# Side-chain requirements of an antibody Fv against a Kribbella polyketide cyclase-family protein

The antibody covered a mixed surface of helices and loops on a Kribbella polyketide cyclase/dehydrase/lipid transport protein. The site comprised a hydrophobic patch between helices, an adjoining loop with exposed backbone, and an aromatic turn bordered by charged helical residues.

Target sequence: MAVADVSFARVVPFLTAERAAVVLGVDQANPAGVVVEADPGHRTVGMHGQYWYRGDYSFAEHPGGTLVTYRITNISGQPDALIKVWQRKVLRRQQQDVEAFAAALPEPNQLGWSVR

Starting Fv: VH: QVQLVQSGGEVKKPGASVKVSCKASGYSFIMVSISWVRQAPGQGLEWMGWIFMHNGDTNYEQKFQGRVTMTTDTSTGTAYMELRSLTSDDTAVYYCARSNVNYDFPGPILILYVWGQGTTVTVSS VL: DIQLTQSPDSLAVSLGERATINCKSSQSLYDPFPKKNYLAWYQQKPGQPPKLLIYWASDRYSGVPDRFSGSGSGTDFTLTISSLQAEDVAVYYCQQYYTELLTFGGGTKVDIK

Folding the sequences together gives this model.
Amino acid sequence: MAVADVSFARVVPFLTAERAAVVLGVDQANPAGVVVEADPGHRTVGMHGQYWYRGDYSFAEHPGGTLVTYRITNISGQPDALIKVWQRKVLRRQQQDVEAFAAALPEPNQLGWSVR
Amino acid sequence: QVQLVQSGGEVKKPGASVKVSCKASGYSFIMVSISWVRQAPGQGLEWMGWIFMHNGDTNYEQKFQGRVTMTTDTSTGTAYMELRSLTSDDTAVYYCARSNVNYDFPGPILILYVWGQGTTVTVSS
Amino acid sequence: DIQLTQSPDSLAVSLGERATINCKSSQSLYDPFPKKNYLAWYQQKPGQPPKLLIYWASDRYSGVPDRFSGSGSGTDFTLTISSLQAEDVAVYYCQQYYTELLTFGGGTKVDIK
Repeated sequence: MAVADVSFARVVPFLTAERAAVVLGVDQANPAGVVVEADPGHRTVGMHGQYWYRGDYSFAEHPGGTLVTYRITNISGQPDALIKVWQRKVLRRQQQDVEAFAAALPEPNQLGWSVR
Repeated sequence: QVQLVQSGGEVKKPGASVKVSCKASGYSFIMVSISWVRQAPGQGLEWMGWIFMHNGDTNYEQKFQGRVTMTTDTSTGTAYMELRSLTSDDTAVYYCARSNVNYDFPGPILILYVWGQGTTVTVSS
Repeated sequence: DIQLTQSPDSLAVSLGERATINCKSSQSLYDPFPKKNYLAWYQQKPGQPPKLLIYWASDRYSGVPDRFSGSGSGTDFTLTISSLQAEDVAVYYCQQYYTELLTFGGGTKVDIK
């Protein structure tokens, strides 16, 4: 998890698949097979591949701004032990991913898709 | 409609360095890698390396180890490639090219689906 | 390193005829986990950057005309232009992404006969 230097109220308009895709850098023409989704009711935006990987960013209020939590889910229907052995390098990047996302959240008053 | 816009062409003397920029527009780069590919006049494509934009992790082709440095500026969404100790053999067009990361896989999926316009670097006495 | 060998080096084909380009890999590009071959094809016209045509050996990228098709598996791959058009005059490259160290084929120049 990481704390973004932006208020939670300023994050709420961000909770759409379209805006999350811009921040993640996942355009519709990407041939890598990454899909971006949003669930505003659960305050999440996420992405998944075609096989096992689903990552979800969740947002909550925090005294320092917005708490960003990142959760990885295995969507393959295969046991987690098999996925962890296969994908160990991906799982090691978890903290870097959440920190990068928190740093890339846009200011609500900025219409550009700034990394910071 | 992601675009990659590269810095302008350069003329360099042997022994100098060159630094080429590649700026993404329209989208940020958390799940993005940038490859650098060069093409000498009349020759084929030569991959130089790639960089994960968000964390700066790099992987260089052996030929360029020690002479190349790839970096990012996360505040501007810009990738850079610096090539040092230039010789006339380094005269080429230098391209940046974009791939997305898919975490189904342990590494980037290096399908180069967006290319910059190219930057001509001429090394001459 | 994975070496890619393209053949022929150049090819002259009449308008409306089939052009066939081969790419051979020094090792298999097939991975049974995704059940995919890690091969892409690019087109490069004079003075332009390369453009993606095919990925995963046979998947046509968005906006690529139906006359372009990719086939093959393992070590042997083919790009086919079913009915050559004037705008298809270009150099074509195969590329592997099986490892994190990309390699390109040497290129195949396609001209009108």

All structures were predicted, and binding outcomes were computed from them, not measured. Numbering runs sequentially along each chain and follows no antibody scheme. Each trial applied swaps to the template, the best design so far, and swaps were carried forward only where stated.

## 1. Heavy-chain I30L/N102F/Y103F/D104G

Heavy-chain Ile30 lay against target Val23, Leu24, Ala100 and Phe101. In CDR-H3, Asn102 hydrogen-bonded to the backbone of target Ala32, Tyr103 to target Asp97, and Asp104 to the target backbone from Gln50 to Tyr53.

The swaps were predicted to weaken binding greatly. The pose shifted, Leu30 left the hydrophobic patch, and Gly104 kept only a backbone bond to target Trp52. Several anchors probably failed together.

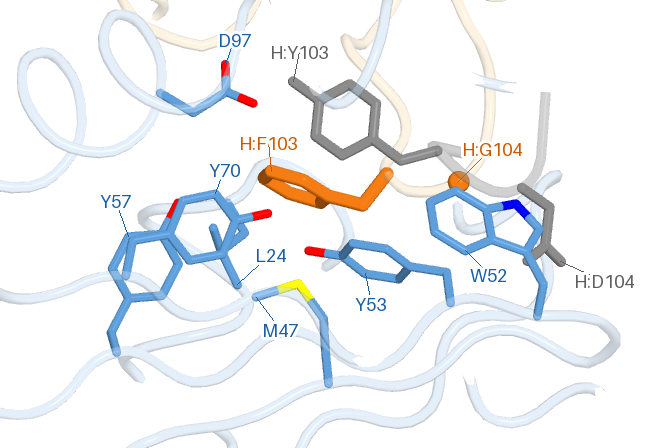
Heavy-chain Y103F/D104G with target Trp52, Tyr53 and Asp97, showing old side chains in gray, new ones in orange and target residues in blue. Only one of the repeated predictions is pictured each time, with dashes for its possible hydrogen bonds; the description keeps to bonds found in a majority of the models.

## 2. Light-chain Y55H

Tyr55, in the light-chain framework, rested against target Pro31. With histidine there, the modelled interface deteriorated sharply. His55 made no stable contact, and heavy-chain Arg98, Ile109 and Ile111 lost interactions with the same target loop. The larger ring may have helped seat that loop in this template.

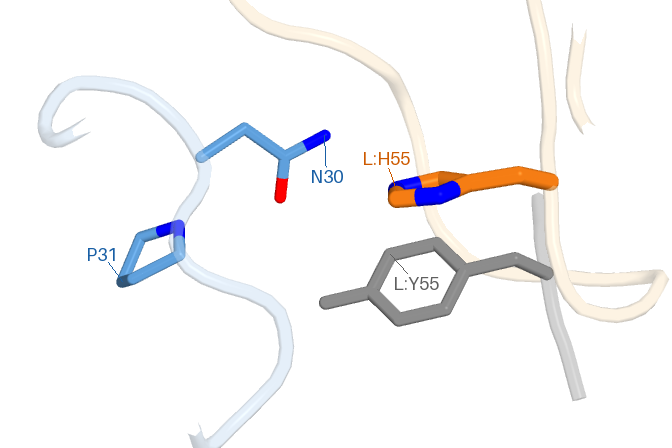
Light-chain Y55H beside target Asn30 and Pro31.

## 3. Heavy-chain V32A/F105V/P106G and light-chain F33W

Heavy-chain Val32 touched target Gly25, Phe105 met target Tyr51, and Pro106 grazed target Lys89. Light-chain Phe33 lay against target Tyr51 and Trp86.

This variant was expected to be a weaker binder. Ala32 lost its contact, Trp33 turned to target Trp52 and Ile83, and polar links to target Gly25 and Asp27 disappeared. No single swap could be blamed.

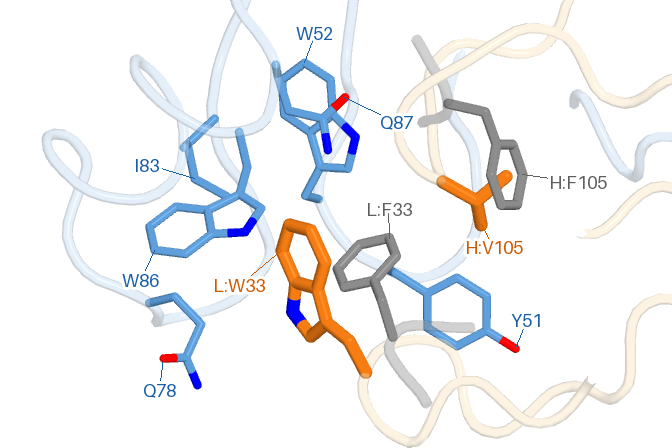
Light-chain F33W and heavy-chain F105V near target Tyr51, Trp52 and Trp86.

## 4. Heavy-chain N100W

Asn100 in CDR-H3 hydrogen-bonded to the backbone of target Gly25 and touched target Asn30. Tryptophan was predicted to be damaging. It kept the bond and reached target Val26, Ala32 and Val34, but heavy-chain Met31, Val32 and Ile109 lost packing nearby. The bulky indole probably crowded its neighbours.

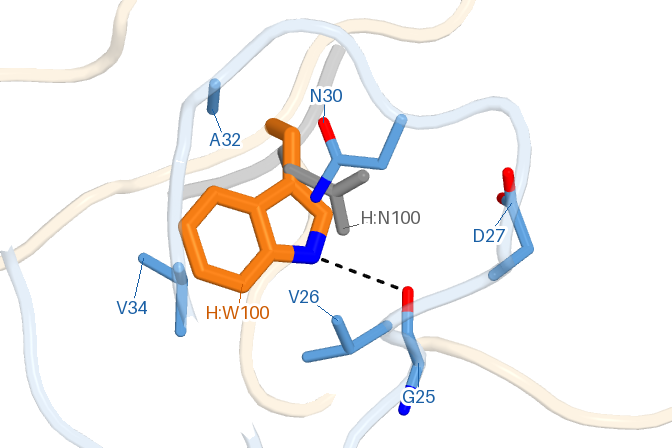
Heavy-chain N100W with target Gly25, Val26, Asn30 and Val34.

## 5. Heavy-chain S28G

Ser28 in CDR-H1 paired its backbone with target Val22, while its hydroxyl bonded to the backbone of target Val22 and Val23. Glycine was predicted to strengthen binding, and the swap entered the template. Only the backbone bond to Val22 remained, so the contacts did not explain the gain. Glycine may have eased the loop's conformation in this setting.

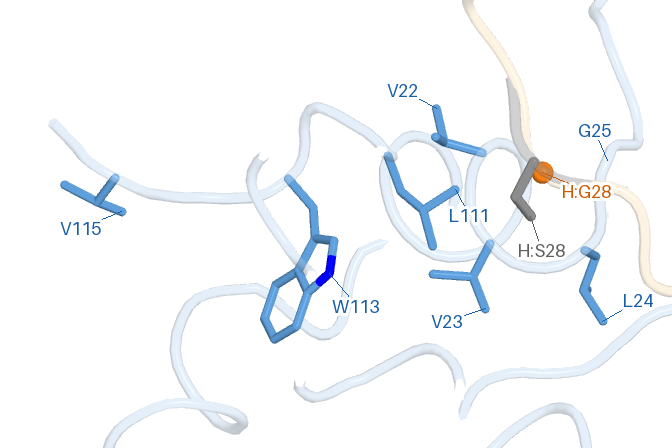
Heavy-chain S28G beside target Val22 and Val23.

## 6. Heavy-chain N100Q/Y103F/F105P and light-chain F33L

Heavy-chain Asn100 bonded to target Gly25, and Tyr103 bonded to target Asp97 while lying against target Tyr53 and Val90. Heavy-chain Phe105 and light-chain Phe33 both touched target Tyr51.

The modelled interface improved, and all four swaps were retained. Gln100 bonded to the backbone of target Gly25 and Asp27 and packed along that loop. Phe103 gave up the Asp97 bond but kept its hydrophobic seat, while Pro105 and Leu33 each contacted target Tyr51 and Trp86. The longer amide and compact nonpolar groups plausibly fitted better, although none was tested alone.

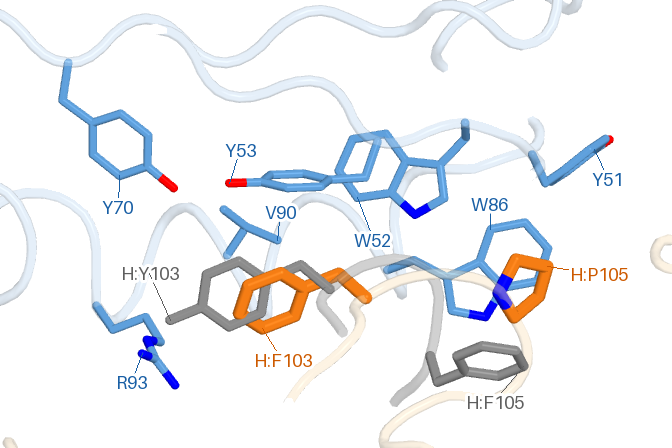
Heavy-chain Y103F/F105P among target Tyr51, Tyr53, Trp86 and Val90.

## 7. Heavy-chain F52N

Phe52 in CDR-H2 only brushed target Arg93. Its replacement was predicted to weaken binding. Asn52 made similarly marginal contact, but heavy-chain His54 lost its bond to Arg93 and heavy-chain Ile30 withdrew from target Asp97. The ring may have supported neighbouring residues against this helix.

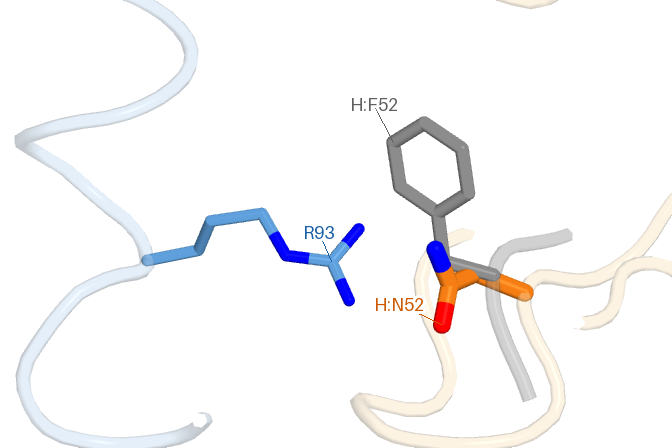
Heavy-chain F52N beside target Arg93.

## 8. Heavy-chain G28E/I30V/I109V and light-chain L33I

Heavy-chain Gly28 bonded to target Val22, Ile30 filled the hydrophobic patch, and Ile109 touched target Ala32. Light-chain Leu33 spanned target Tyr51 and Trp86.

Together, the swaps were predicted to be severely damaging. Glu28 kept the backbone bond, but Val30 reached only target Leu24, Val109 scarcely met Ala32, and Ile33 lost Tyr51. Reduced hydrophobic packing at several sites was the likely cause.

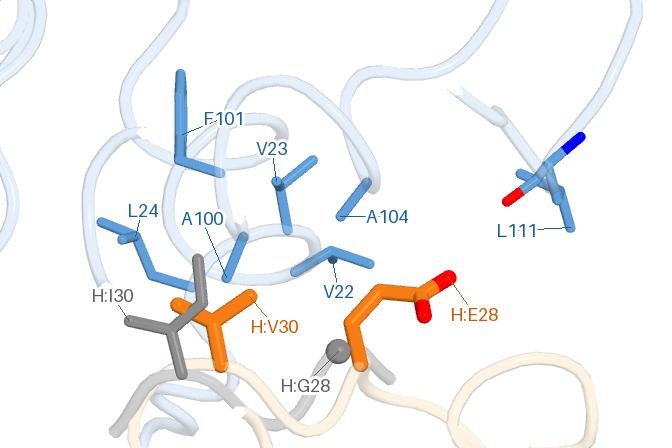
Heavy-chain I30V/G28E with target Val22, Leu24, Ala100 and Phe101.

## 9. Light-chain Y55H

Light-chain Tyr55 still rested on target Pro31 in the current template. Here histidine was predicted to be tolerated, with little change, and was not adopted. His55 again lacked a stable contact, while heavy-chain Tyr113 gained one with target Ala32. The contrast with trial 2 suggested that the tyrosine's importance depended on the surrounding interface.

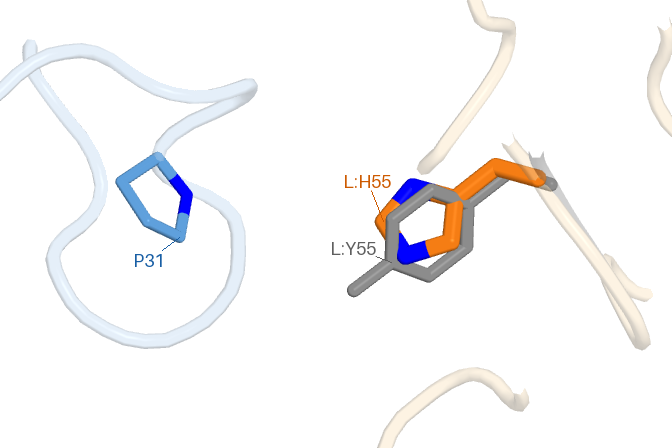
Light-chain Y55H beside target Pro31.

## 10. Heavy-chain G28L/I30T/F103H/P106M

Heavy-chain Gly28 and Ile30 made backbone bonds to target Val22 and Leu24, respectively. Phe103 lay against target Tyr53, Val90 and Arg93, and Pro106 skimmed target Trp86 and Lys89.

The result was expected to be a much weaker binder. Leu28 lost its bond and Thr30 left the hydrophobic patch, whereas His103 kept most contacts. Displacement of CDR-H1 seemed the likeliest explanation.

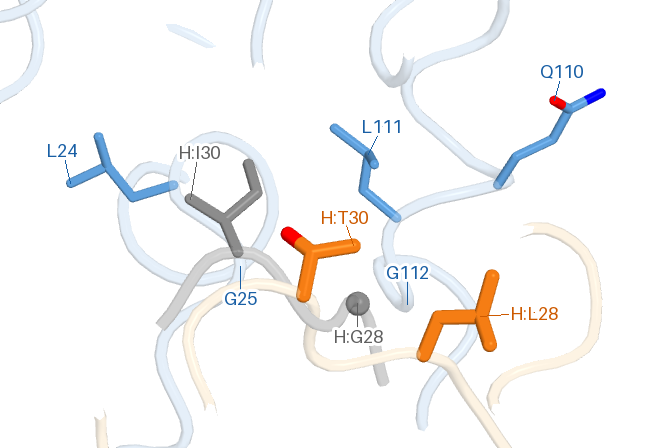
Heavy-chain I30T/G28L near target Leu24, Gly25 and Leu111, with the old binder laid onto the new pose.

## 11. Heavy-chain G28S

Heavy-chain Gly28 engaged target Val22 through its backbone alone. Restoring serine left the modelled interface about as good as before, and the template kept glycine. Ser28 bonded to and packed against target Val23. Glycine's earlier advantage therefore appeared to depend on context.

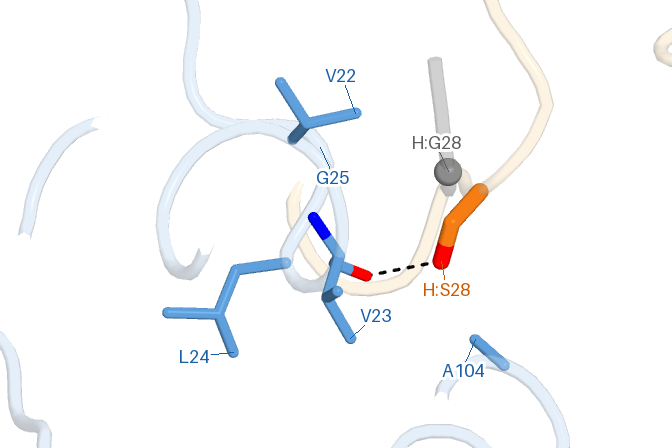
Heavy-chain G28S with target Val22 and Val23.

## 12. Heavy-chain V32S/Q100W/D104L/P105Q

Heavy-chain Val32 and Gln100 engaged the loop around target Gly25, while Asp104 and Pro105 held the turn around target Tyr51. The modelled interface deteriorated drastically. The antibody could not be placed reliably, so no new contacts could be assigned. Disturbing both loops at once may have left too little to orient it.

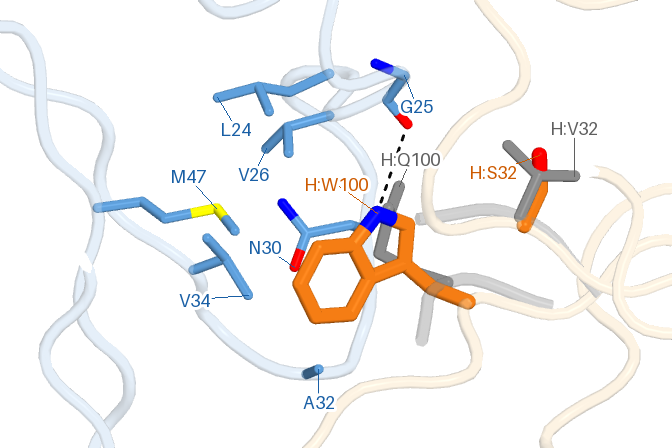
Heavy-chain Q100W/V32S with target Gly25, Val26 and Val34.

## 13. Heavy-chain D104L

Asp104 in CDR-H3 hydrogen-bonded to the backbone of target Gln50, Tyr51 and Trp52. Leucine was predicted to weaken binding. It touched Tyr51 but made none of those bonds. The turn probably offered backbone NH groups that a carboxylate could satisfy and a similarly shaped hydrocarbon could not.

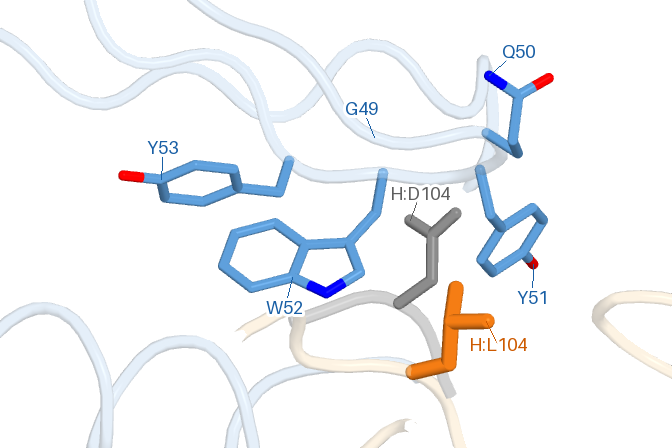
Heavy-chain D104L at the target turn from Gly49 to Tyr53.

## 14. Heavy-chain Y27E

Tyr27 in CDR-H1 leaned on target Val22. Glutamate was predicted to be advantageous and joined the template. It kept that contact without forming a salt bridge of its own. Elsewhere, heavy-chain Arg98 regained its salt bridge with target Asp27, and heavy-chain Met31 and Phe52 packed against target Tyr53 and Arg93, respectively. The benefit was probably indirect, through better seating of the loops.

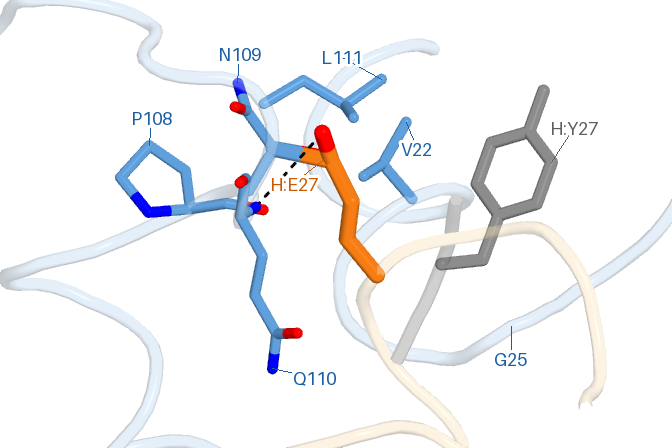
Heavy-chain Y27E near target Val22, Gly25 and Leu111.

## 15. Heavy-chain G28P

Heavy-chain Gly28 still shared a backbone hydrogen bond with target Val22. Proline was predicted to be highly damaging. It touched target Val22 and Val115, but the bond vanished, as did those from heavy-chain Ile30 to target Leu24 and Arg93. Proline's rigid ring and missing amide hydrogen likely disrupted the backbone pairing.

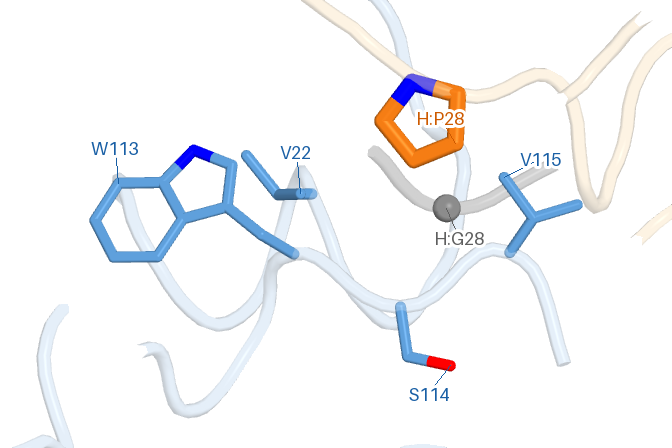
Heavy-chain G28P near target Val22 and Val115, with the old binder laid onto the new pose.

## 16. Heavy-chain F29Y/I30P/N102S and light-chain D31S

Heavy-chain Phe29 lightly touched target Val23 to Gly25, Ile30 occupied the hydrophobic patch, and Asn102 bonded to target Ala32. Light-chain Asp31 had no consistent partner on the target.

These swaps were predicted to weaken binding markedly. In a shifted pose, Tyr29 took over the patch, Pro30 moved away, and Ser102 lost the Ala32 bond; light-chain Ser31 remained unengaged. CDR-H1 appeared to have slipped out of register.

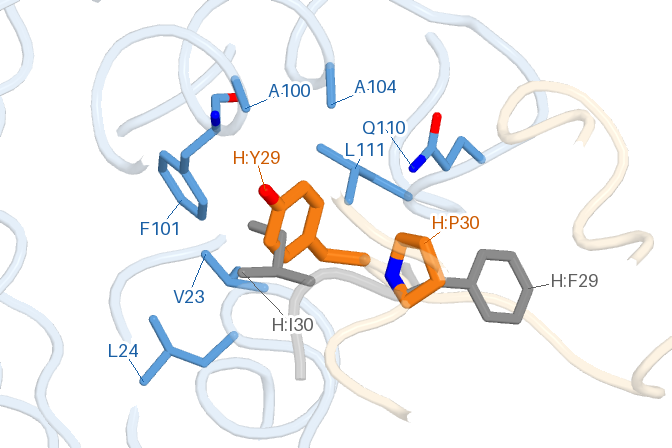
Heavy-chain F29Y/I30P near target Leu24, Phe101 and Gln110, with the old binder laid onto the new pose.

## The final design and the target's preferences

The best design came from trial 14 and carried heavy-chain Y27E/S28G/N100Q/Y103F/F105P with light-chain F33L. Its interface was confidently modelled, and it was expected to be a much stronger binder than the starting Fv.

Final Fv: VH: QVQLVQSGGEVKKPGASVKVSCKASGEGFIMVSISWVRQAPGQGLEWMGWIFMHNGDTNYEQKFQGRVTMTTDTSTGTAYMELRSLTSDDTAVYYCARSQVNFDPPGPILILYVWGQGTTVTVSS VL: DIQLTQSPDSLAVSLGERATINCKSSQSLYDPLPKKNYLAWYQQKPGQPPKLLIYWASDRYSGVPDRFSGSGSGTDFTLTISSLQAEDVAVYYCQQYYTELLTFGGGTKVDIK

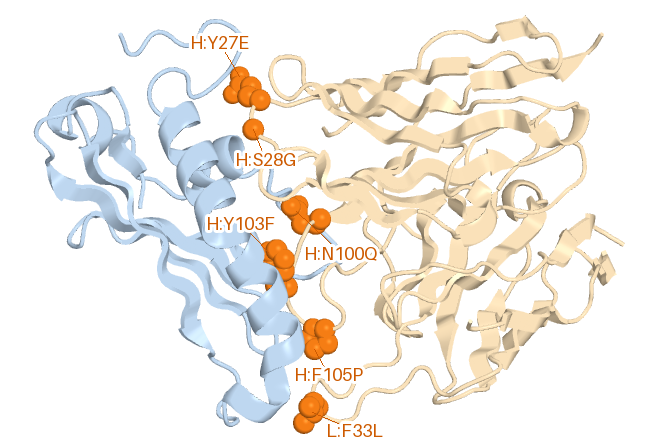
The final complex, with the target pale blue, the binder pale orange and side chains that differ from the start as orange spheres.

The predictions favored an interface carried mainly by two heavy-chain loops. In CDR-H1, they preferred glutamate to tyrosine at 27, glycine or serine at 28, and Ile30 with Met31 against the hydrophobic surface around target Leu24. In CDR-H3, they favored Asp104 for the backbone of the aromatic turn, with Arg98 facing target Asp27. Heavy-chain Gln100, Phe103 and Pro105 and light-chain Leu33 were favored as a group, offering an amide to exposed backbone and nonpolar surfaces to the target's aromatic residues. Rings at heavy-chain 52 and light-chain 55 were the safer choices.

The predictions disfavored proline at heavy-chain 28, tryptophan at 100 and leucine at 104. Every replacement of heavy-chain Ile30 also fared badly, though always alongside other swaps. Overall, they favored keeping hydrogen bonds to the target backbone and surrounding them with side chains that fit without crowding.